User: What is this nanobody meant to bind, and how does the starting design sit on it?

Model: The target is the DNA repair protein RecO from a bacterium of the FCB group, possibly just one domain of it.

Target sequence: MLRRVRWSESSLILTLYSLDHGRISVMARGALRPRSPFYGSLELLSMSDITLSRREGREMDTATEASVIRHYESIRTDPLAFAHSCLFVEWLLFSVTGSEPSHPMFHLIGSVLDNFAMGPPFWPVLCSGIEKALRLSGFAMEIDRCVRCGGDPSDSLLWDPAGGGRVCRGCALGSEKEIPAGILVFFRKTRSSPLEEVRKIGLWKGGYRLCFDLLRDFAEIHMDRRMRLRSLSVLEDLEK

Starting nanobody: EVQLVESGGGLVQAGGSLRLSCVASGIDIEDKWMAWYRQPPGNERDWVATIFDSFKFYADSVKGRFTVSRDNAKNTLYLQMNSLEPEDTATYYCWDPENKIWGQGTLVTVSS

Here is the predicted structure of the unmutated complex.
Amino acid sequence: MLRRVRWSESSLILTLYSLDHGRISVMARGALRPRSPFYGSLELLSMSDITLSRREGREMDTATEASVIRHYESIRTDPLAFAHSCLFVEWLLFSVTGSEPSHPMFHLIGSVLDNFAMGPPFWPVLCSGIEKALRLSGFAMEIDRCVRCGGDPSDSLLWDPAGGGRVCRGCALGSEKEIPAGILVFFRKTRSSPLEEVRKIGLWKGGYRLCFDLLRDFAEIHMDRRMRLRSLSVLEDLEK
Amino acid sequence: EVQLVESGGGLVQAGGSLRLSCVASGIDIEDKWMAWYRQPPGNERDWVATIFDSFKFYADSVKGRFTVSRDNAKNTLYLQMNSLEPEDTATYYCWDPENKIWGQGTLVTVSS
């Protein structure tokens, strides 16, 4: 469950990422009634089995039955785990635009929530989950070659946000950012390892926020849209 | 234009109760992160409670004693404070983290 929005006094519109249908929106009639047919099973950040009904002439399927598979109780009681999960969901709502299903994406989402449910650290899981989700969506930052010439950037820590990757010294124009080597190590690790291994990587204070900002800049440029990440400021407030 | 106006503060004896209100204008609070913070005299602002959708979170120091809630029809955020202790003495603020708007604050004084 990625989002729910009140449609009427008694009904919700749900935004889901489903195994077989990708990102879909469905109507949950009577979900807000005192004796809801869903028995409170339509909570945010839950994994559920949902039965849909499709009628000719309607653009939106209707949920007729739902049962919870994974409730993620430890996420729901930890404000930091919850805020990181909401931030990841906001990212998915921005970046996942097609209805084409992806089994790897569905399993990634489950794995991110499973890792948040294990407790801290949260930032490595979030940044790696986002990087993996971007690659599954066809967007990969270039960390092995120069984005301008395709050559070896190994003597350089230069980064081109617009090109989405590293720049060798020979292609530098003077406007590039310099990034710490530890950020590159993290990005390489997240490509080769599951979340359970990546969560063990420590960075300095603010290191994962830099990873997040690089991923955000990359996504906004290559999708030509700005993200509205309401949970980010909440997360920063809670972490102080 | 977003505005948050707190009320309901005052003087109360230890063990007593107060309910704070925060009336919002310029936004609809139903689908937003909203929070309560407090600033004890001579100290920094501390997080008290946060609400989003149906989910409520509390600082350890207030768990079980304070309850955050909202009335969407009145566009009002509440903080019910029970079993008050002298350590709860502070100016209490309503916070909208998305727009980065603070209310003016309401003073709570808990006497021993």
């Amino acid at each position: 469950m990625l989002r729910r929005v009140r449609w009427s006094e008694s009904s919700l519109i749900l935004t889901l990422y489903s195994l077989d249908h990708g990102r879909i929106s469905v109507m949950a009639r009577g979900a807000l009634r005192p004796r809801s047919p869903f028995y409170g099973s339509l909570e945010l950040l839950s994994m559920s089995d949902i039965t849909l009904s499709r009628r000719e002439g309607r653009e939106m399927d209707t949920a007729t039955e739902a049962s919870v598979i994974r409730h993620y109780e430890s996420i729901r009681t930890d404000p930091l785990a919850f805020a990181h999960s909401c931030l990841f969901v906001e990212w998915l709502l921005f970046s996942v635009t097609g209805s084409e299903p992806s089994h790897p994406m569905f399993h990634l989402i489950g794995s991110v929530l499973d890792n948040f449910a294990m407790g801290p650290p949260f930032w490595p899981v979030l940044c790696s989950g986002i990087e993996k989700a971007l690659r599954l969506s066809g967007f990969a930052m270039e960390i092995d070659r120069c984005v301008r010439c395709g050559g070896d950037p190994s003597d350089s820590l230069l980064w081109d946000p617009a090109g989405g990757g590293r720049v060798c010294r020979g292609c530098a124009l003077g406007s590039e950012k310099e990034i710490p080597a530890g950020i590159l190590v993290f990005f390489r690790k997240t490509r080769s390892s599951p979340l359970e291994e990546v969560r063990k990587i420590g960075l300095w204070k603010g290191g994962y926020r830099l990873c997040f900002d690089l991923l955000r800049d990359f996504a906004e440029i290559h999708m030509d849209r700005r993200m509205r990440l309401r949970s980010l400021s909440v997360l920063e407030d809670l972490e102080k | 234009e977003v505005q948050l106006v707190e009320s309901g503060g005052g003087l109360v004896q230890a063990g007593g109760s107060l309910r704070l209100s925060c009336v919002a204008s310029g936004i609809d609070i139903e689908d937003k992160w909203m929070a309560w913070y407090r600033q004890p005299p001579g100290n920094e602002r501390d997080w008290v409670a946060t609400i989003f959708d149906s989910f409520k979170f509390y600082a350890d120091s207030v768990k079980g004693r304070f309850t955050v809630s909202r009335d969407n029809a009145k566009n009002t955020l509440y903080l019910q404070m029970n079993s008050l202790e002298p350590e709860d003495t502070a100016t209490y603020y309503c916070w909208d983290p998305e727009n980065k708007i603070w209310g003016q604050g309401t003073l709570v004084t808990v006497s021993s």

None of these binders has been made or tested, and all structures and binding effects are computed. Numbering is sequential along each chain, with no antibody scheme.

The binder's Trp33, Phe52, Phe55 and Phe57 gather around the target's helical Phe82, while framework Trp47 rests on the target's Leu238. CDR3 lies along the target helix bearing Ser233, Val234 and Asp237. The binder's Glu30, Asp53 and Glu98 form salt bridges with the target's Arg6, Arg4 and Arg228, respectively. Each step is compared with the reference, meaning the best design so far.

User: In CDR3, Trp95 hydrogen-bonds to the target's Asp237. Tell me if W95R compromises binding.

Model: It doesn't; it is predicted to strengthen it, and this variant becomes the reference. Arg95 forms a salt bridge with Asp237. A positive charge probably suits that carboxylate better than the neutral indole does.

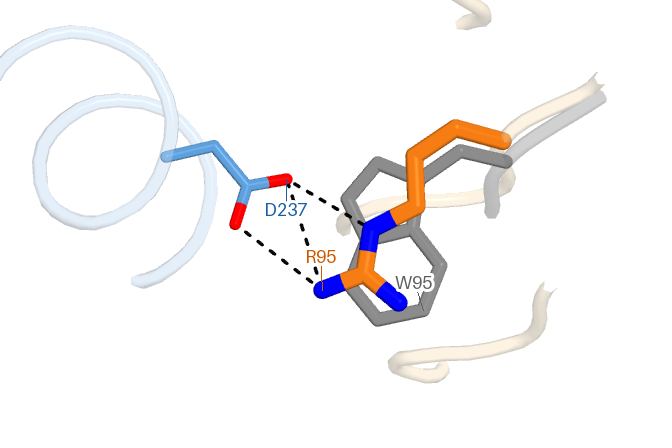
W95R beside the target's Asp237, with the old side chain in gray, the new one in orange and the target in blue. The close-ups each come from a single predicted structure, whose polar contacts are dashed; the description keeps to bonds found in a majority of the models.

User: Nearby, the binder's Pro97 touches the target's Val234 and makes a backbone hydrogen bond to Ser233. Were the binder to carry P97G, how would it fare?

Model: Likely on par with the reference, so proline stays. Glycine gives up the Val234 contact but keeps the hydrogen bond, which suggests that the ring's packing contributes little.

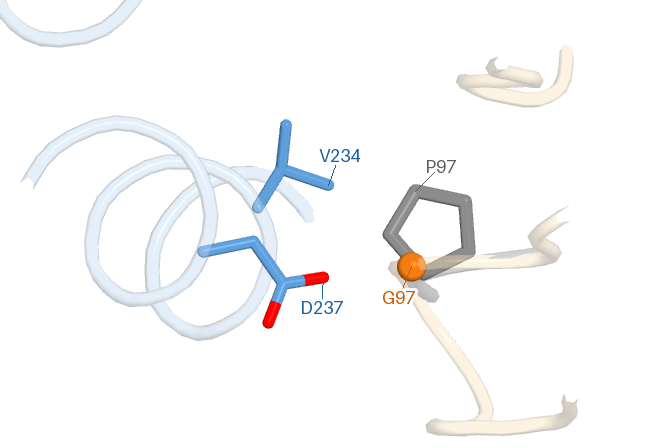
P97G with the target's Val234 and Asp237.

User: Rate P97I, at that same spot against Ser233 and Val234, as positive, negative or null for affinity.

Model: Negative, most likely, and by a wide margin. Ile97 touches the target's Val234 and Asp237, but the bond to Ser233 disappears. The binder's Tyr37 gains a hydrogen bond to Asp237, while Trp47 loses the target's Leu238 and Phe52 loses Cys86. The branched side chain may be too bulky, shifting the binder across the surface.

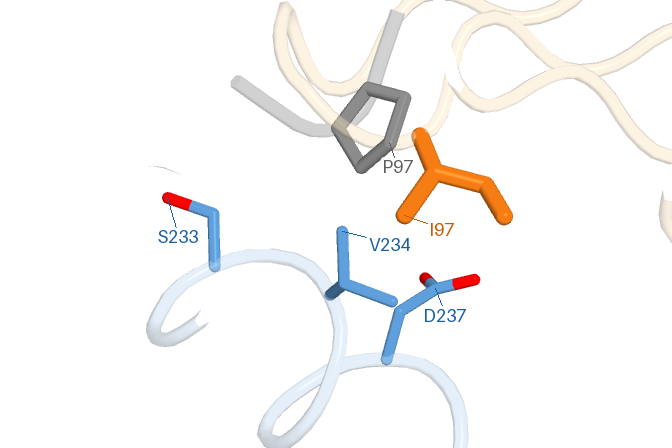
P97I with the target's Ser233, Val234 and Asp237.

User: In the reference, Phe57 of CDR2 lies against the target's Arg76, Thr77, Asp78, Pro79 and Phe82. Does F57L compromise binding?

Model: Yes, predicted binding is weaker, so phenylalanine stays. Leucine keeps Thr77, Pro79 and Phe82 but no longer reaches Arg76 or Asp78, and added contact between the binder's Asp53 and the target's Arg4 doesn't compensate. The patch seems to need a broad, flat ring more than hydrophobicity alone.

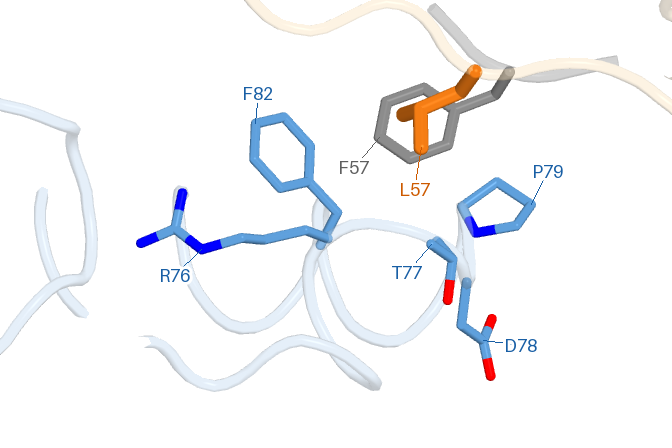
F57L with the target's Arg76, Thr77, Asp78, Pro79 and Phe82.

User: Glu30 in CDR1 has a salt bridge to the target's Arg6. How would the binder fare with E30D?

Model: Probably level with the reference, which keeps glutamate. The shorter aspartate still pairs with Arg6, so the modelled interaction changes little.

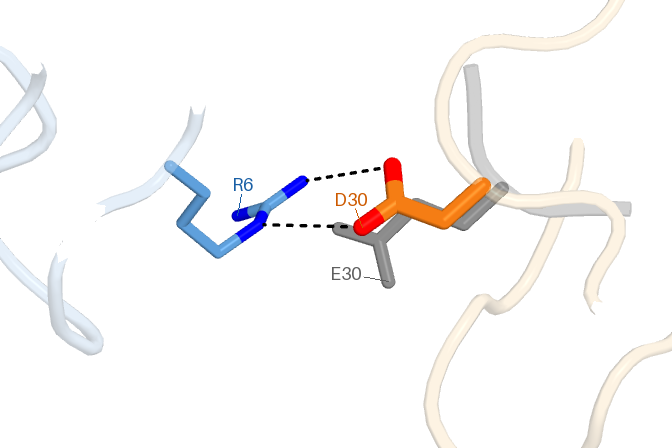
E30D with the target's Arg6.

User: Back at the binder's Phe57, which covers the target's Arg76 to Pro79 and Phe82, how do you rate F57Q for affinity?

Model: Most likely negative, and it isn't kept. Glutamine touches Thr77 and Pro79 and hydrogen-bonds to the Thr77 backbone, but loses Arg76, Asp78 and Phe82. Elsewhere, the binder's Phe52, Asp53 and Ser54 gain contacts with the target's Leu44, Arg4 and Glu43, respectively. These gains apparently cannot replace the aromatic packing.

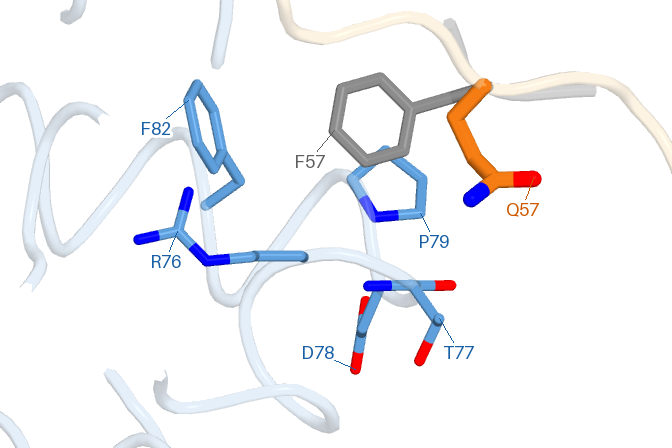
F57Q with the target's Arg76, Thr77, Asp78, Pro79 and Phe82.

User: Tell me if P97L, replacing the proline that meets the target's Ser233 and Val234, compromises binding.

Model: It does in the prediction, though less severely than isoleucine, and proline remains. Leu97 likewise touches Val234 and Asp237 and loses the bond to Ser233. The binder's Lys100 now meets Ser233, and Phe52 again loses the target's Cys86. Since glycine is tolerated and both larger residues are not, space here is probably tight.

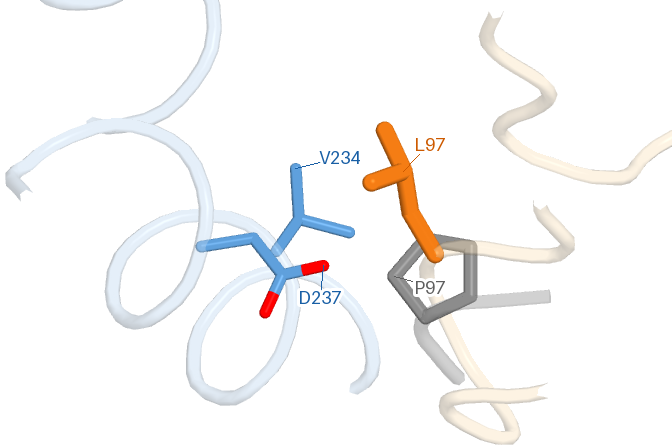
P97L with the target's Val234 and Asp237.

User: The binder's Arg95 is paired with the target's Asp237. With R95P, how would it compare with the reference?

Model: Likely far worse, so arginine stays. No reliable binding arrangement emerges, leaving no new contacts to describe. Proline cannot form the salt bridge and may also distort the backbone at the base of CDR3, and this step can't separate the two effects.

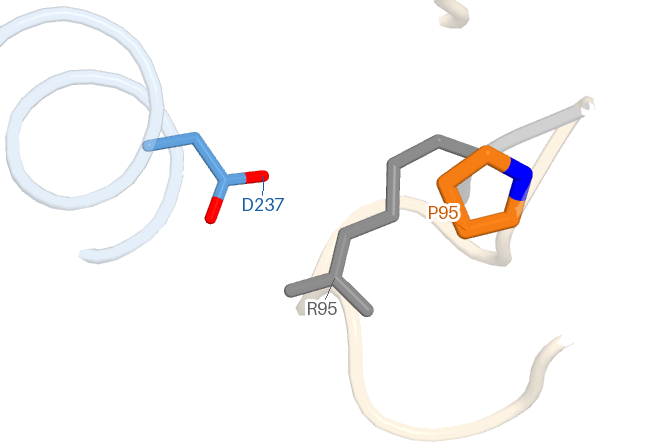
R95P, laid onto the earlier design's pose, with the target's Asp237.

User: Rate F57K, which replaces the ring lying on the target's Arg76 to Pro79 and Phe82.

Model: Strongly negative for affinity, most likely, and it is dropped. This variant cannot be placed on the target with confidence, so any explanation is tentative. Lysine lacks the flat ring and would bring a charge against the nonpolar Pro79 and Phe82, near the positive Arg76.

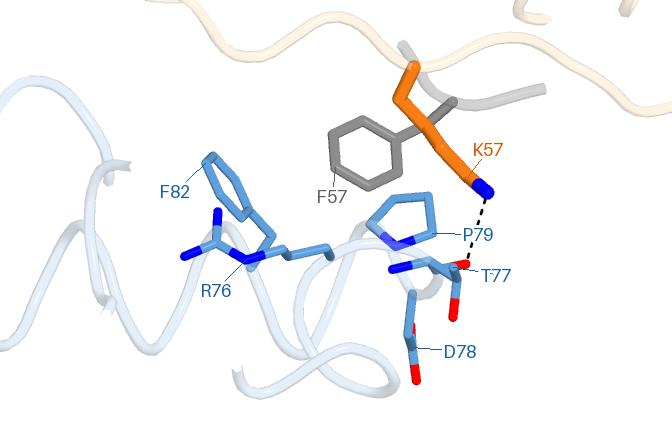
F57K with the target's Arg76, Thr77, Asp78, Pro79 and Phe82.

User: Phe55 in CDR2 nestles against the target's Leu44, Arg76 and Phe82. Does F55Y compromise binding?

Model: No, it is expected to strengthen it, and Tyr55 joins Arg95 in the new reference. Tyrosine keeps those contacts, reaches Arg4 and Glu43, and hydrogen-bonds to Glu43 and the Leu44 backbone. The binder's Ser54 also gains a hydrogen bond to the target's Arg4, although Phe52 loses Cys86. The hydroxyl probably helps by finding polar partners while the ring keeps its packing.

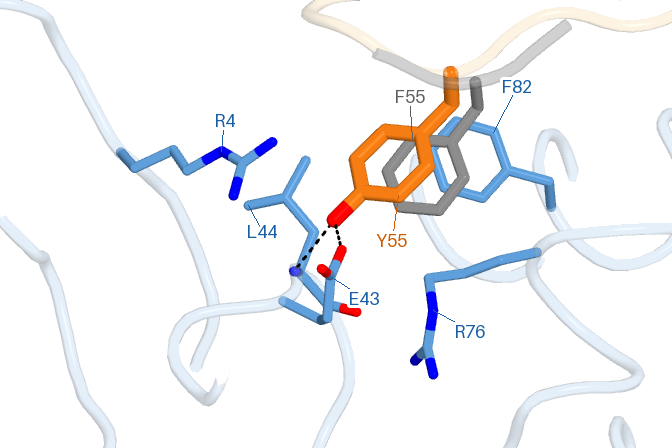
F55Y with the target's Arg4, Glu43, Leu44, Arg76 and Phe82.

User: The binder's Ser54 now hydrogen-bonds to the target's Arg4. How would a version carrying S54T fare?

Model: Likely about as well as the reference, so serine stays. Threonine makes the same bond, and its extra methyl group seems neither to help nor to interfere.

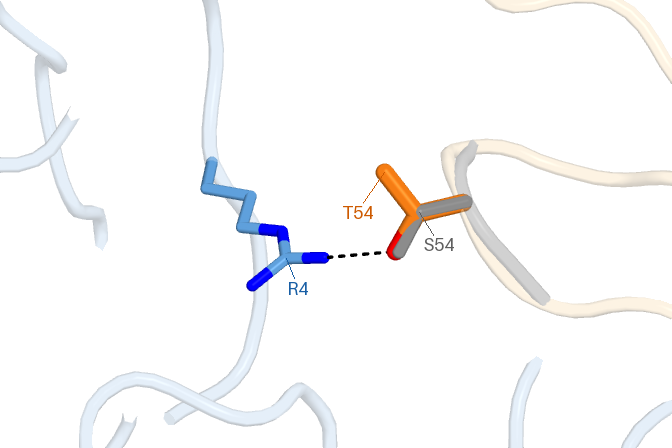
S54T with the target's Arg4.

User: With Tyr55 in place, the binder's Glu30 still pairs with the target's Arg6. Rate E30D for affinity in this setting.

Model: Null, most likely, and glutamate is retained. This time Asp30 has no consistent contact with the target, and the binder's Lys32 comes near the similarly charged Arg228 of the target. The outcome is similar with or without the Arg6 bridge, suggesting that it adds little.

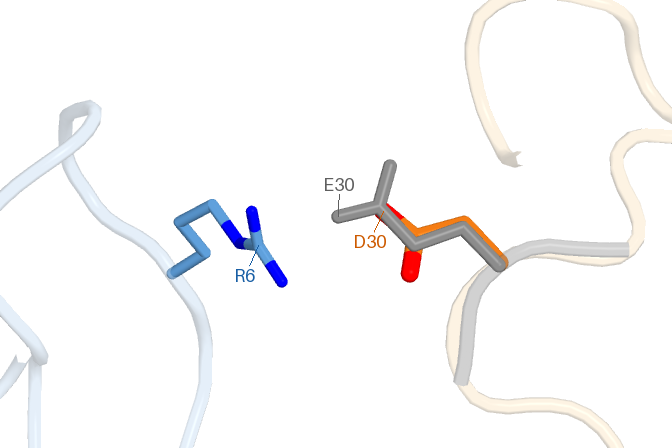
E30D with the target's Arg6.

User: Asp28 in CDR1 makes no lasting contact with the target. Tell me if D28T compromises binding.

Model: No, predicted binding is intact but no better, so aspartate stays. Threonine doesn't engage the target either, which probably explains why removing the charge matters so little.

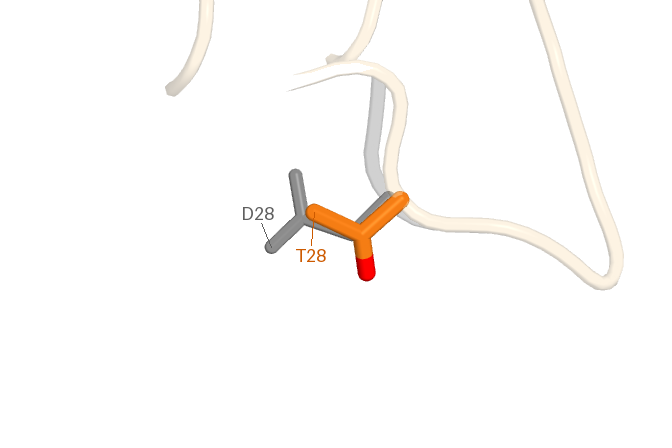
D28T, with no target residue close enough to be drawn.

User: The binder's Tyr55 touches the target's Arg4, Glu43, Leu44, Arg76 and Phe82, with hydrogen bonds to Glu43 and the Leu44 backbone. How would the binder fare with Y55W?

Model: Likely much worse than the reference, so tyrosine stays. Tryptophan touches only Glu43, Arg76 and Phe82 and makes neither hydrogen bond. The binder's Asp53 also loses the target's Leu44, and Ser54 loses its bond to Arg4. The larger indole lacks the hydroxyl and probably pushes the neighboring CDR2 residues out of position.

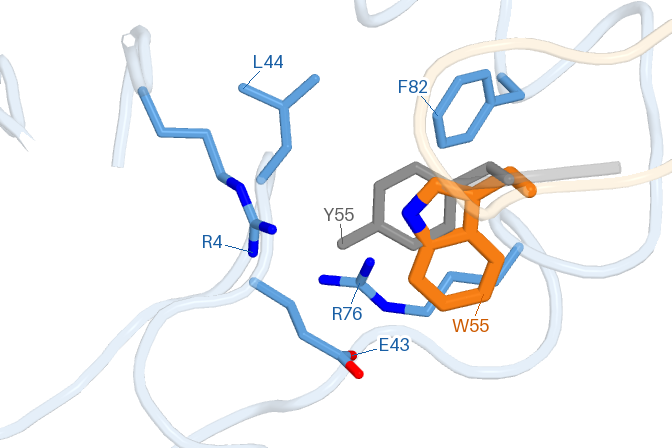
Y55W with the target's Arg4, Glu43, Leu44, Arg76 and Phe82.

User: Which design comes out best overall?

Model: The one carrying W95R and F55Y, which is predicted to bind far better than the start and has a confidently modelled interface.

Final nanobody: EVQLVESGGGLVQAGGSLRLSCVASGIDIEDKWMAWYRQPPGNERDWVATIFDSYKFYADSVKGRFTVSRDNAKNTLYLQMNSLEPEDTATYYCRDPENKIWGQGTLVTVSS

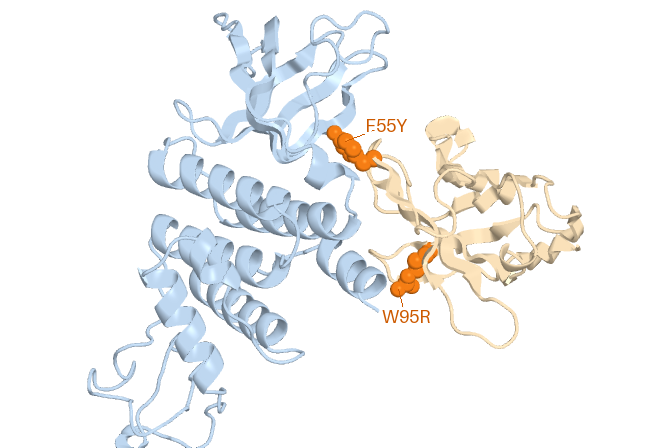
The whole final complex, with the target in pale blue, the binder in pale orange and the side chains that differ from the start as orange spheres.

User: So what does this target want from a binder?

Model: The predictions favor an aromatic cluster around the target's Phe82, flanked by well-matched polar groups. At binder position 57 they favor phenylalanine over leucine, glutamine or lysine. At 55 they favor tyrosine, which packs while hydrogen-bonding to the target's Glu43 and Leu44 backbone, and at 95 they favor arginine opposite the target's Asp237. Position 97 does best with a compact residue, proline or glycine.

The binder's Trp33, Trp47, Phe52 and Asp53 also contact the target in the final model, but they are never varied, so their importance is unknown. Positions 28, 30 and 54 tolerate the modest substitutions tried, with no predicted gain. The predictions argue against losing the ring at 57, adding bulk at 97, and placing tryptophan at 55 or proline at 95.